Student: The target is a cupin domain-containing protein from Alphaproteobacteria.

Target sequence: MQVRRVVTGRDNAGKSVVVSDGPSPGEMVLRHTPGFVSSPQWKIEGAPELGSIDNKDPMETTGTMVMPAGGSSFWIITFPPDSVYMSSEWNPAMAGPELIEASPGIAERMEPDSPGMHQTPTVDYVTVVKGRLILELDDGRTVELNAGDTVVQQGTRHAWRNPGDQPATISVIMLGATV

Starting minibinder: SEDEKELKLLEKDEIDALKFLKGLFKRFARRNGGASAEDVAFYERQVRRAKREFGELKREVRRRMARK

Computed backbone of the complex, before any changes:
Amino acid sequence: MQVRRVVTGRDNAGKSVVVSDGPSPGEMVLRHTPGFVSSPQWKIEGAPELGSIDNKDPMETTGTMVMPAGGSSFWIITFPPDSVYMSSEWNPAMAGPELIEASPGIAERMEPDSPGMHQTPTVDYVTVVKGRLILELDDGRTVELNAGDTVVQQGTRHAWRNPGDQPATISVIMLGATV
Amino acid sequence: SEDEKELKLLEKDEIDALKFLKGLFKRFARRNGGASAEDVAFYERQVRRAKREFGELKREVRRRMARK
């Protein structure tokens, strides 16, 4: 799912205005994992500061979306059906580098021997926006999730699985945590 | 050199891609109660595709290195 991002700010008179309205500069529709869409919305490296609104869009800068303690990031991620990975449409040589570009910080933490499994030093607030997903934890533990369901991910090892035939979308806020 | 670093990265990426393919295949086989001959043939084709594509990338880097 491609995502409209509306960013508000202040004009020269201090009045509330829209300063950006459109896709995030970092949004990627993956070519080599068809149906995967990464829509990073925002990132903040530390405690957010209000009262001084500049025209800089942090998503125009590449780099990790896994922020240090006190920072945060905001994502919309669409997962294609898992069957894509067993199809000729999935390109094994190109998919890895593309995912790193689309999910910097997270993709590098994915386990090569356990596809999709990853762990970040973050507390994540997740909402299922559309479709159905399975959250996989350690030892084959799973949780089935439908649209409207939420997850608080406390820095635990996990993977997102989509065993259905429709795309599924989550909204994620990742809060950088101390370990 | 930068070409030597690029070649080393491609070698690592190939290893990781082959591990990922193996893990995906094992996961699908477990979920389906086994792998059919068609599933195995598909997996083997994807392994060959990955090796061919990484081979082409590495050959390109090696050609640049040989021209120096």

Tutor: All the structures and effects here are computed predictions, and none comes from a binding measurement.

Student: What does A50V do in the binder's second helix?

Tutor: It is predicted to weaken binding. Valine touches the target's Pro92 just as alanine does, but contacts shift elsewhere: binder Leu21 loses Pro92, and Phe28 loses target Met86 while Tyr43 gains it. The branched side chain may disturb how the helices settle. The starting design remains the template.

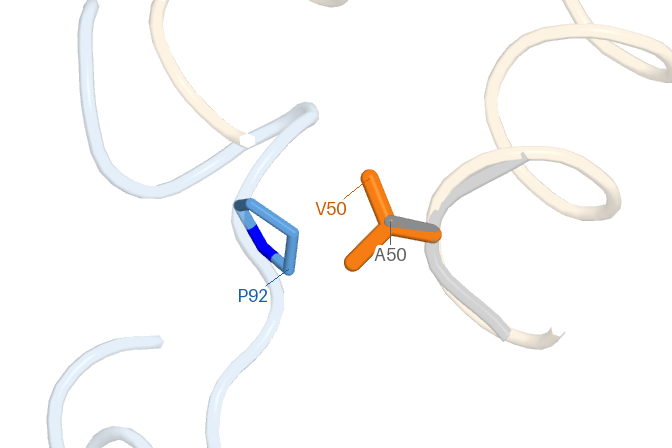
A50V beside target Pro92, with the old binder overlaid on the new pose, the old side chain gray, the new orange and target residues blue. Each close-up shows one of several predicted models, with close polar atoms joined by dashes; a bond that most other predictions lack is treated as absent in the text.

Student: And F20W, in the first helix?

Tutor: Predicted affinity increases. Phe20 lies against the target's Trp90 and Pro115; tryptophan keeps Trp90 and trades Pro115 for Pro112. Its broader ring probably covers this aromatic and proline surface better. This becomes the template.

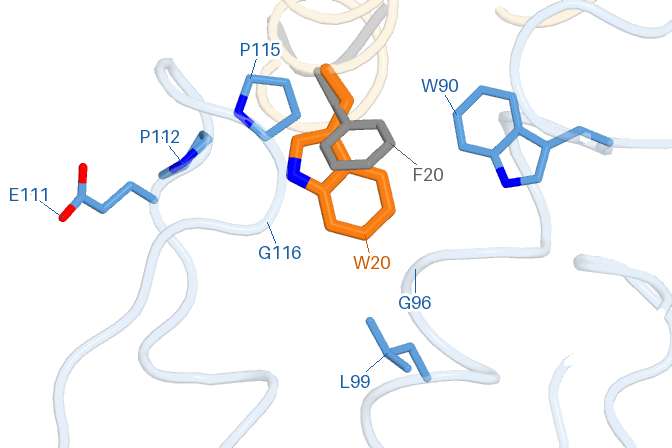
F20W with target Trp90, Pro112, Pro115 and nearby residues.

Student: What about A17W, one turn earlier?

Tutor: Predicted affinity decreases sharply. Ala17 only grazes target Pro92, and with tryptophan the binder has no reliable placement. The ring may not fit this arrangement of the helices, but there are no trustworthy contacts to check. The template keeps alanine.

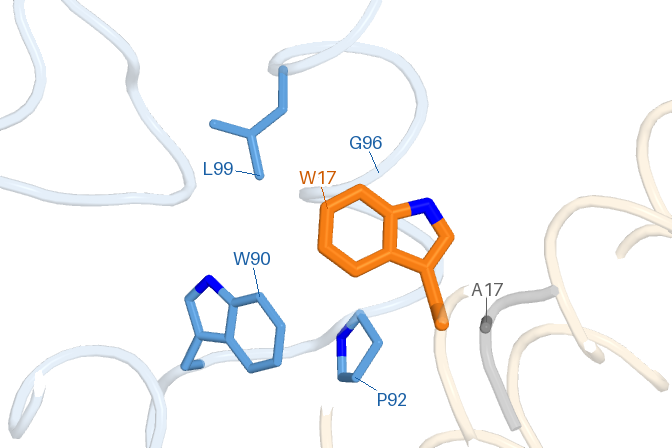
A17W with target Trp90, Pro92, Gly96 and Leu99.

Student: How does R49K fare in the second helix?

Tutor: It is predicted to weaken binding greatly, leaving the binding mode uncertain. Arg49 hydrogen-bonds to the backbone of target Ser88 and Trp90 and rests against Asn91. Lysine preserves the charge, but its compact amine probably cannot span that loop as arginine's broad guanidinium group does. Arginine stays.

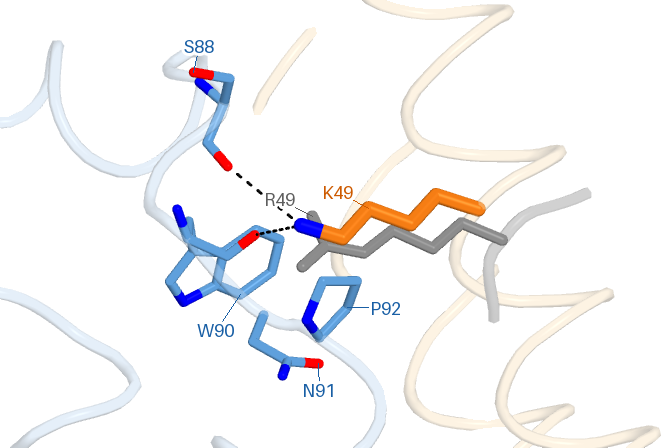
R49K with target Ser88, Trp90, Asn91 and Pro92.

Student: What does A50V do now that Trp20 is present?

Tutor: There is a large decrease in predicted affinity. Ala50 sits against target Pro92, whereas the valine variant finds no dependable position. The added bulk again seems hard to accommodate, and the template is unchanged.

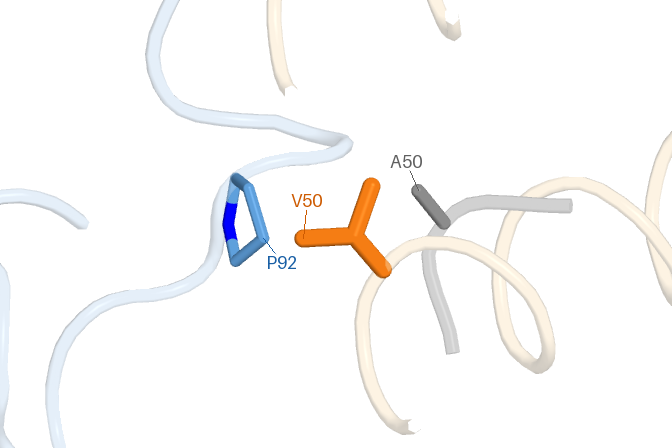
A50V beside target Pro92.

Student: And F42H together with A50V, both in the second helix?

Tutor: The pair is predicted to strengthen binding. Phe42 lies across target Met86, Ser87 and Ser88. Histidine keeps Met86 and hydrogen-bonds to its backbone, which phenylalanine's ring cannot do. Val50 still meets Pro92, while binder Trp20 and Leu21 gain target Tyr85, and Leu24 gains Asp82.

Only His42 separates this from the previous trial, so it helps when valine is present, perhaps by reseating the binder. Whether it would help alone is untested. Both substitutions enter the template.

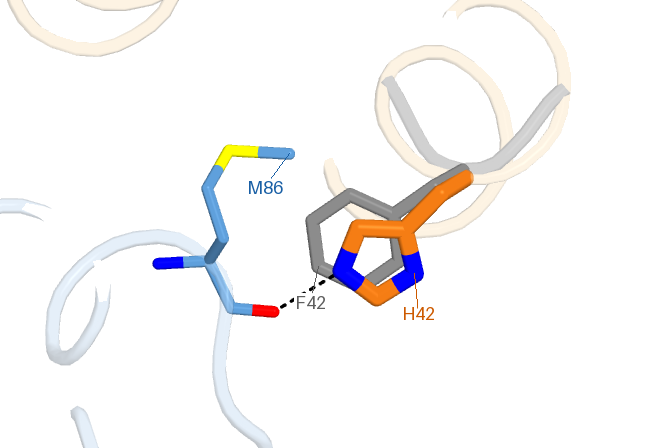
F42H beside target Met86, with the old binder overlaid on the new pose.

Student: What happens with Q46N, a turn further along?

Tutor: Predicted affinity decreases steeply, and no convincing complex emerges. Gln46 hydrogen-bonds to the backbone of target Tyr85 and Ser87 and leans on Met86. Asparagine has the same amide on a side chain one carbon shorter, so it probably falls short of those partners. The template keeps glutamine.

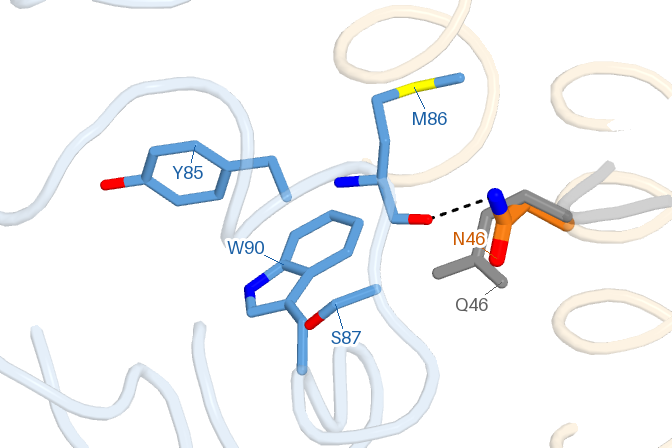
Q46N with target Tyr85, Met86, Ser87 and Trp90.

Student: And Q46K?

Tutor: This too is predicted to weaken binding greatly, with no reliable placement, so it is dropped. Lysine has the reach, but it replaces a neutral, flat amide with a charged amine. Length alone seems insufficient to reproduce the bonds to the target backbone.

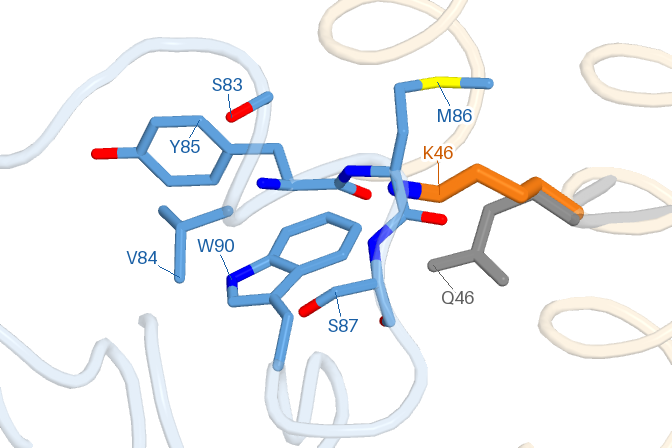
Q46K near target Tyr85, Met86, Ser87 and Trp90, with the variant overlaid on the earlier design's pose.

Student: What does R31Y do, late in the first helix?

Tutor: Predicted affinity decreases. Arg31 forms a salt bridge with target Glu144 and touches Pro163. Tyrosine keeps Pro163, adds Ile134, Thr142 and Arg161, and hydrogen-bonds to Glu136. However, the salt bridge goes, binder His42 loses its hold on target Met86, and Leu24 leaves Asp82. Those losses may outweigh the wider contact, and Arg31 is retained.

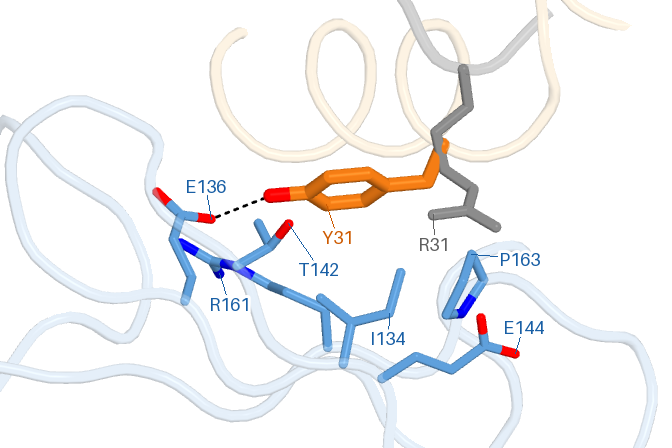
R31Y with target Ile134, Glu136, Thr142, Glu144, Arg161 and Pro163.

Student: How about L24F, in the same helix?

Tutor: The substitution is predicted to weaken binding substantially. Leu24 nestles against target Asp82, Tyr85 and Met86, but phenylalanine retains only Asp82. Binder Leu21 also loses Tyr85, and Gln46 loses its bond to that residue's backbone. The rigid ring probably props the binder away from this short target helix. Leucine stays.

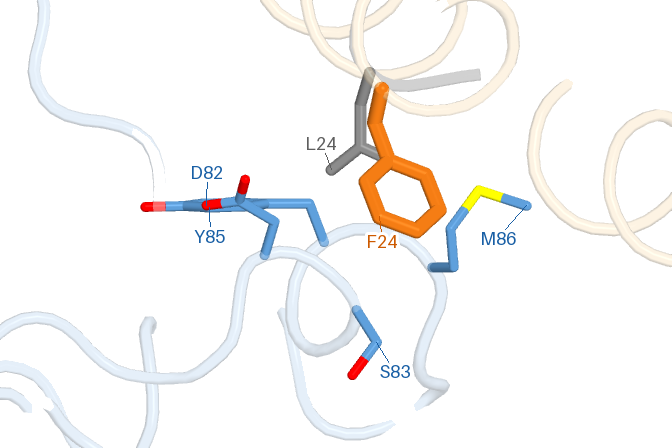
L24F with target Asp82, Ser83, Tyr85 and Met86.

Student: Returning to position 46, what about Q46L?

Tutor: Predicted affinity decreases greatly, and the binder's position becomes uncertain. Leucine might cover target Met86, but its side chain cannot hydrogen-bond to Tyr85 or Ser87. All three replacements suggest that this site needs glutamine's combination of reach and amide chemistry, so the template stands.

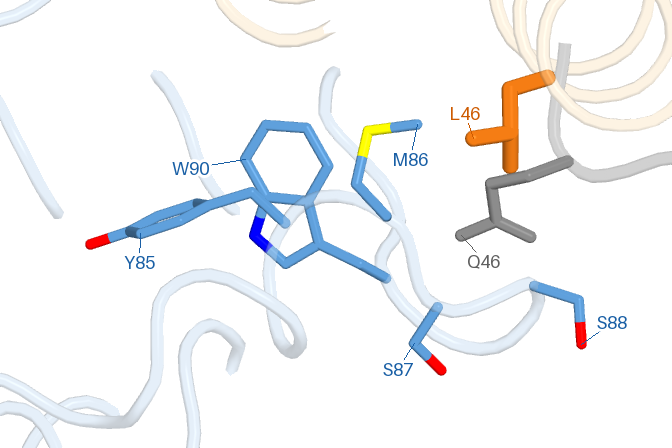
Q46L with target Tyr85, Met86, Ser87, Ser88 and Trp90.

Student: What follows from L21A in the first helix?

Tutor: A large decrease in predicted affinity. Leu21 sits against the rings of target Tyr85 and Trp90, while alanine merely brushes Trp90 and Pro92. The binder shifts, with Trp20 moving from Tyr85 toward Ala95 and Gly96, and Tyr43 losing Met86. Leucine appears to fill a space that sets the binder's position, and it is kept.

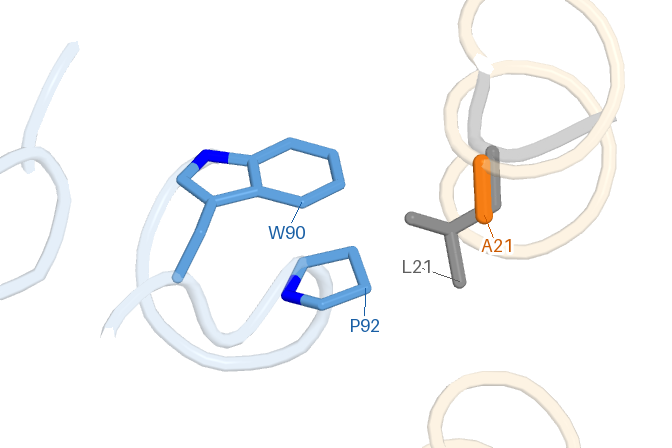
L21A with target Trp90 and Pro92, with the old binder overlaid on the new pose.

Student: How does A17W fare on the current template?

Tutor: This time it is predicted to strengthen binding. Ala17 scarcely reaches target Trp90 and Pro92. Tryptophan fits among Tyr85, Trp90, Ala95, Gly96 and Leu99 and hydrogen-bonds to the Pro92 backbone, so both its nonpolar ring and its NH suit the pocket. Binder Trp20 gives up Trp90, which Val50 now touches, and Arg49 loses Ser88 but gains Pro92.

The earlier A17W trial lacks His42 and Val50, so that pair may position the binder to admit the ring. This becomes the template.

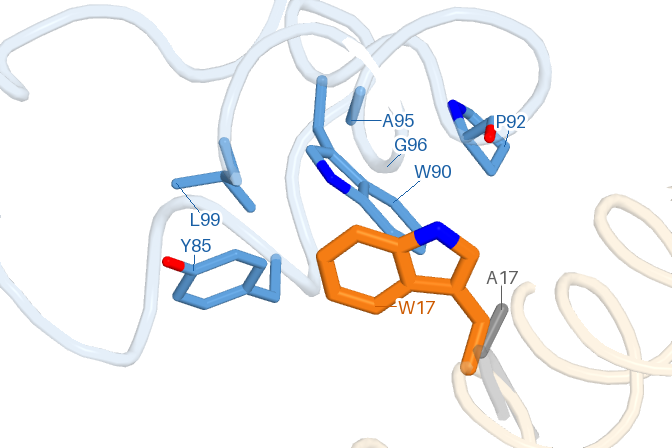
A17W with target Tyr85, Trp90, Pro92, Ala95, Gly96 and Leu99.

Student: And Y43W, in the second helix?

Tutor: Predicted affinity decreases sharply, with no credible bound arrangement. Tyr43 rests against target Met86, which binder Leu24, His42 and Gln46 also touch. A larger ring may crowd that cluster, though the contacts do not establish the cause. Tyrosine stays.

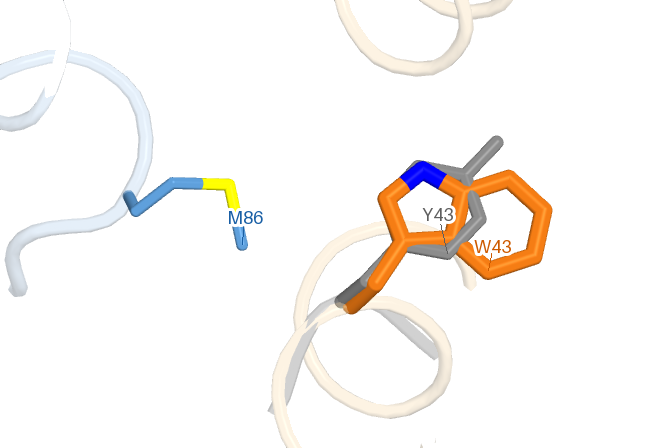
Y43W beside target Met86, with the variant overlaid on the earlier design's pose.

Student: What does L21V do?

Tutor: It is predicted to weaken binding greatly, and the binder cannot be placed with confidence. Valine is hydrophobic but shorter than leucine, and probably cannot bridge target Tyr85 and Trp90, echoing the alanine result. It is also less suited to a helix. The template keeps leucine.

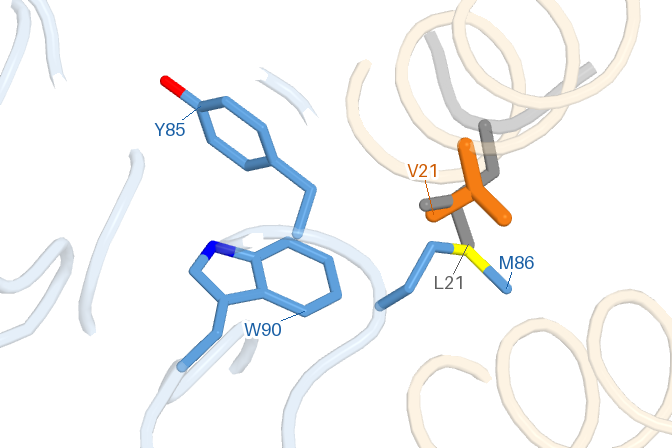
L21V with target Tyr85, Met86 and Trp90, with the variant overlaid on the earlier design's pose.

Student: Which design is best overall?

Tutor: The one carrying A17W, F20W, F42H and A50V. Its interface is modelled with confidence, and its predicted affinity is far above that of the start.

Final sequence: SEDEKELKLLEKDEIDWLKWLKGLFKRFARRNGGASAEDVAHYERQVRRVKREFGELKREVRRRMARK

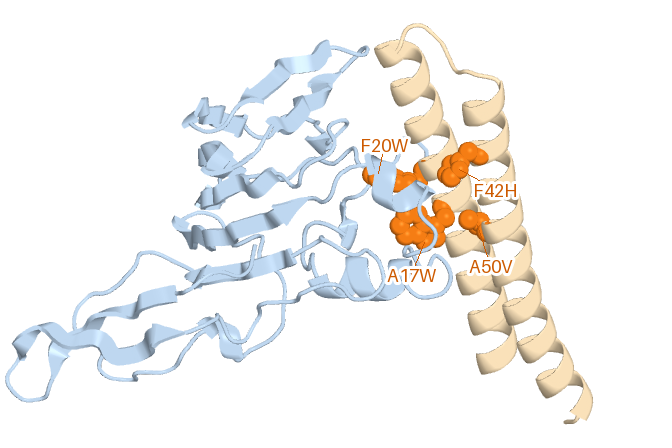
The final complex, with the target pale blue, the binder pale orange and side chains that differ from the start as orange spheres.

Student: So what does this target want from a binder?

Tutor: The predictions favor nonpolar cover around the target's Tyr85, Met86 and Trp90. The binder's first helix supplies Trp17 for the pocket by Gly96 and Leu99, Trp20 against Tyr85 and Pro115, and leucines at 21 and 24. The second helix places Tyr43 against Met86 and hydrogen-bonds to the target backbone through His42, Gln46 and Arg49. At the edge, arginine is preferred over tyrosine at 31.

They disfavor shrinking Leu21, enlarging Leu24 or Tyr43, and replacing Gln46 or Arg49, even with similar residues. Added bulk depends on context: Val50 is favored only alongside His42, and Trp17 only once both are in place.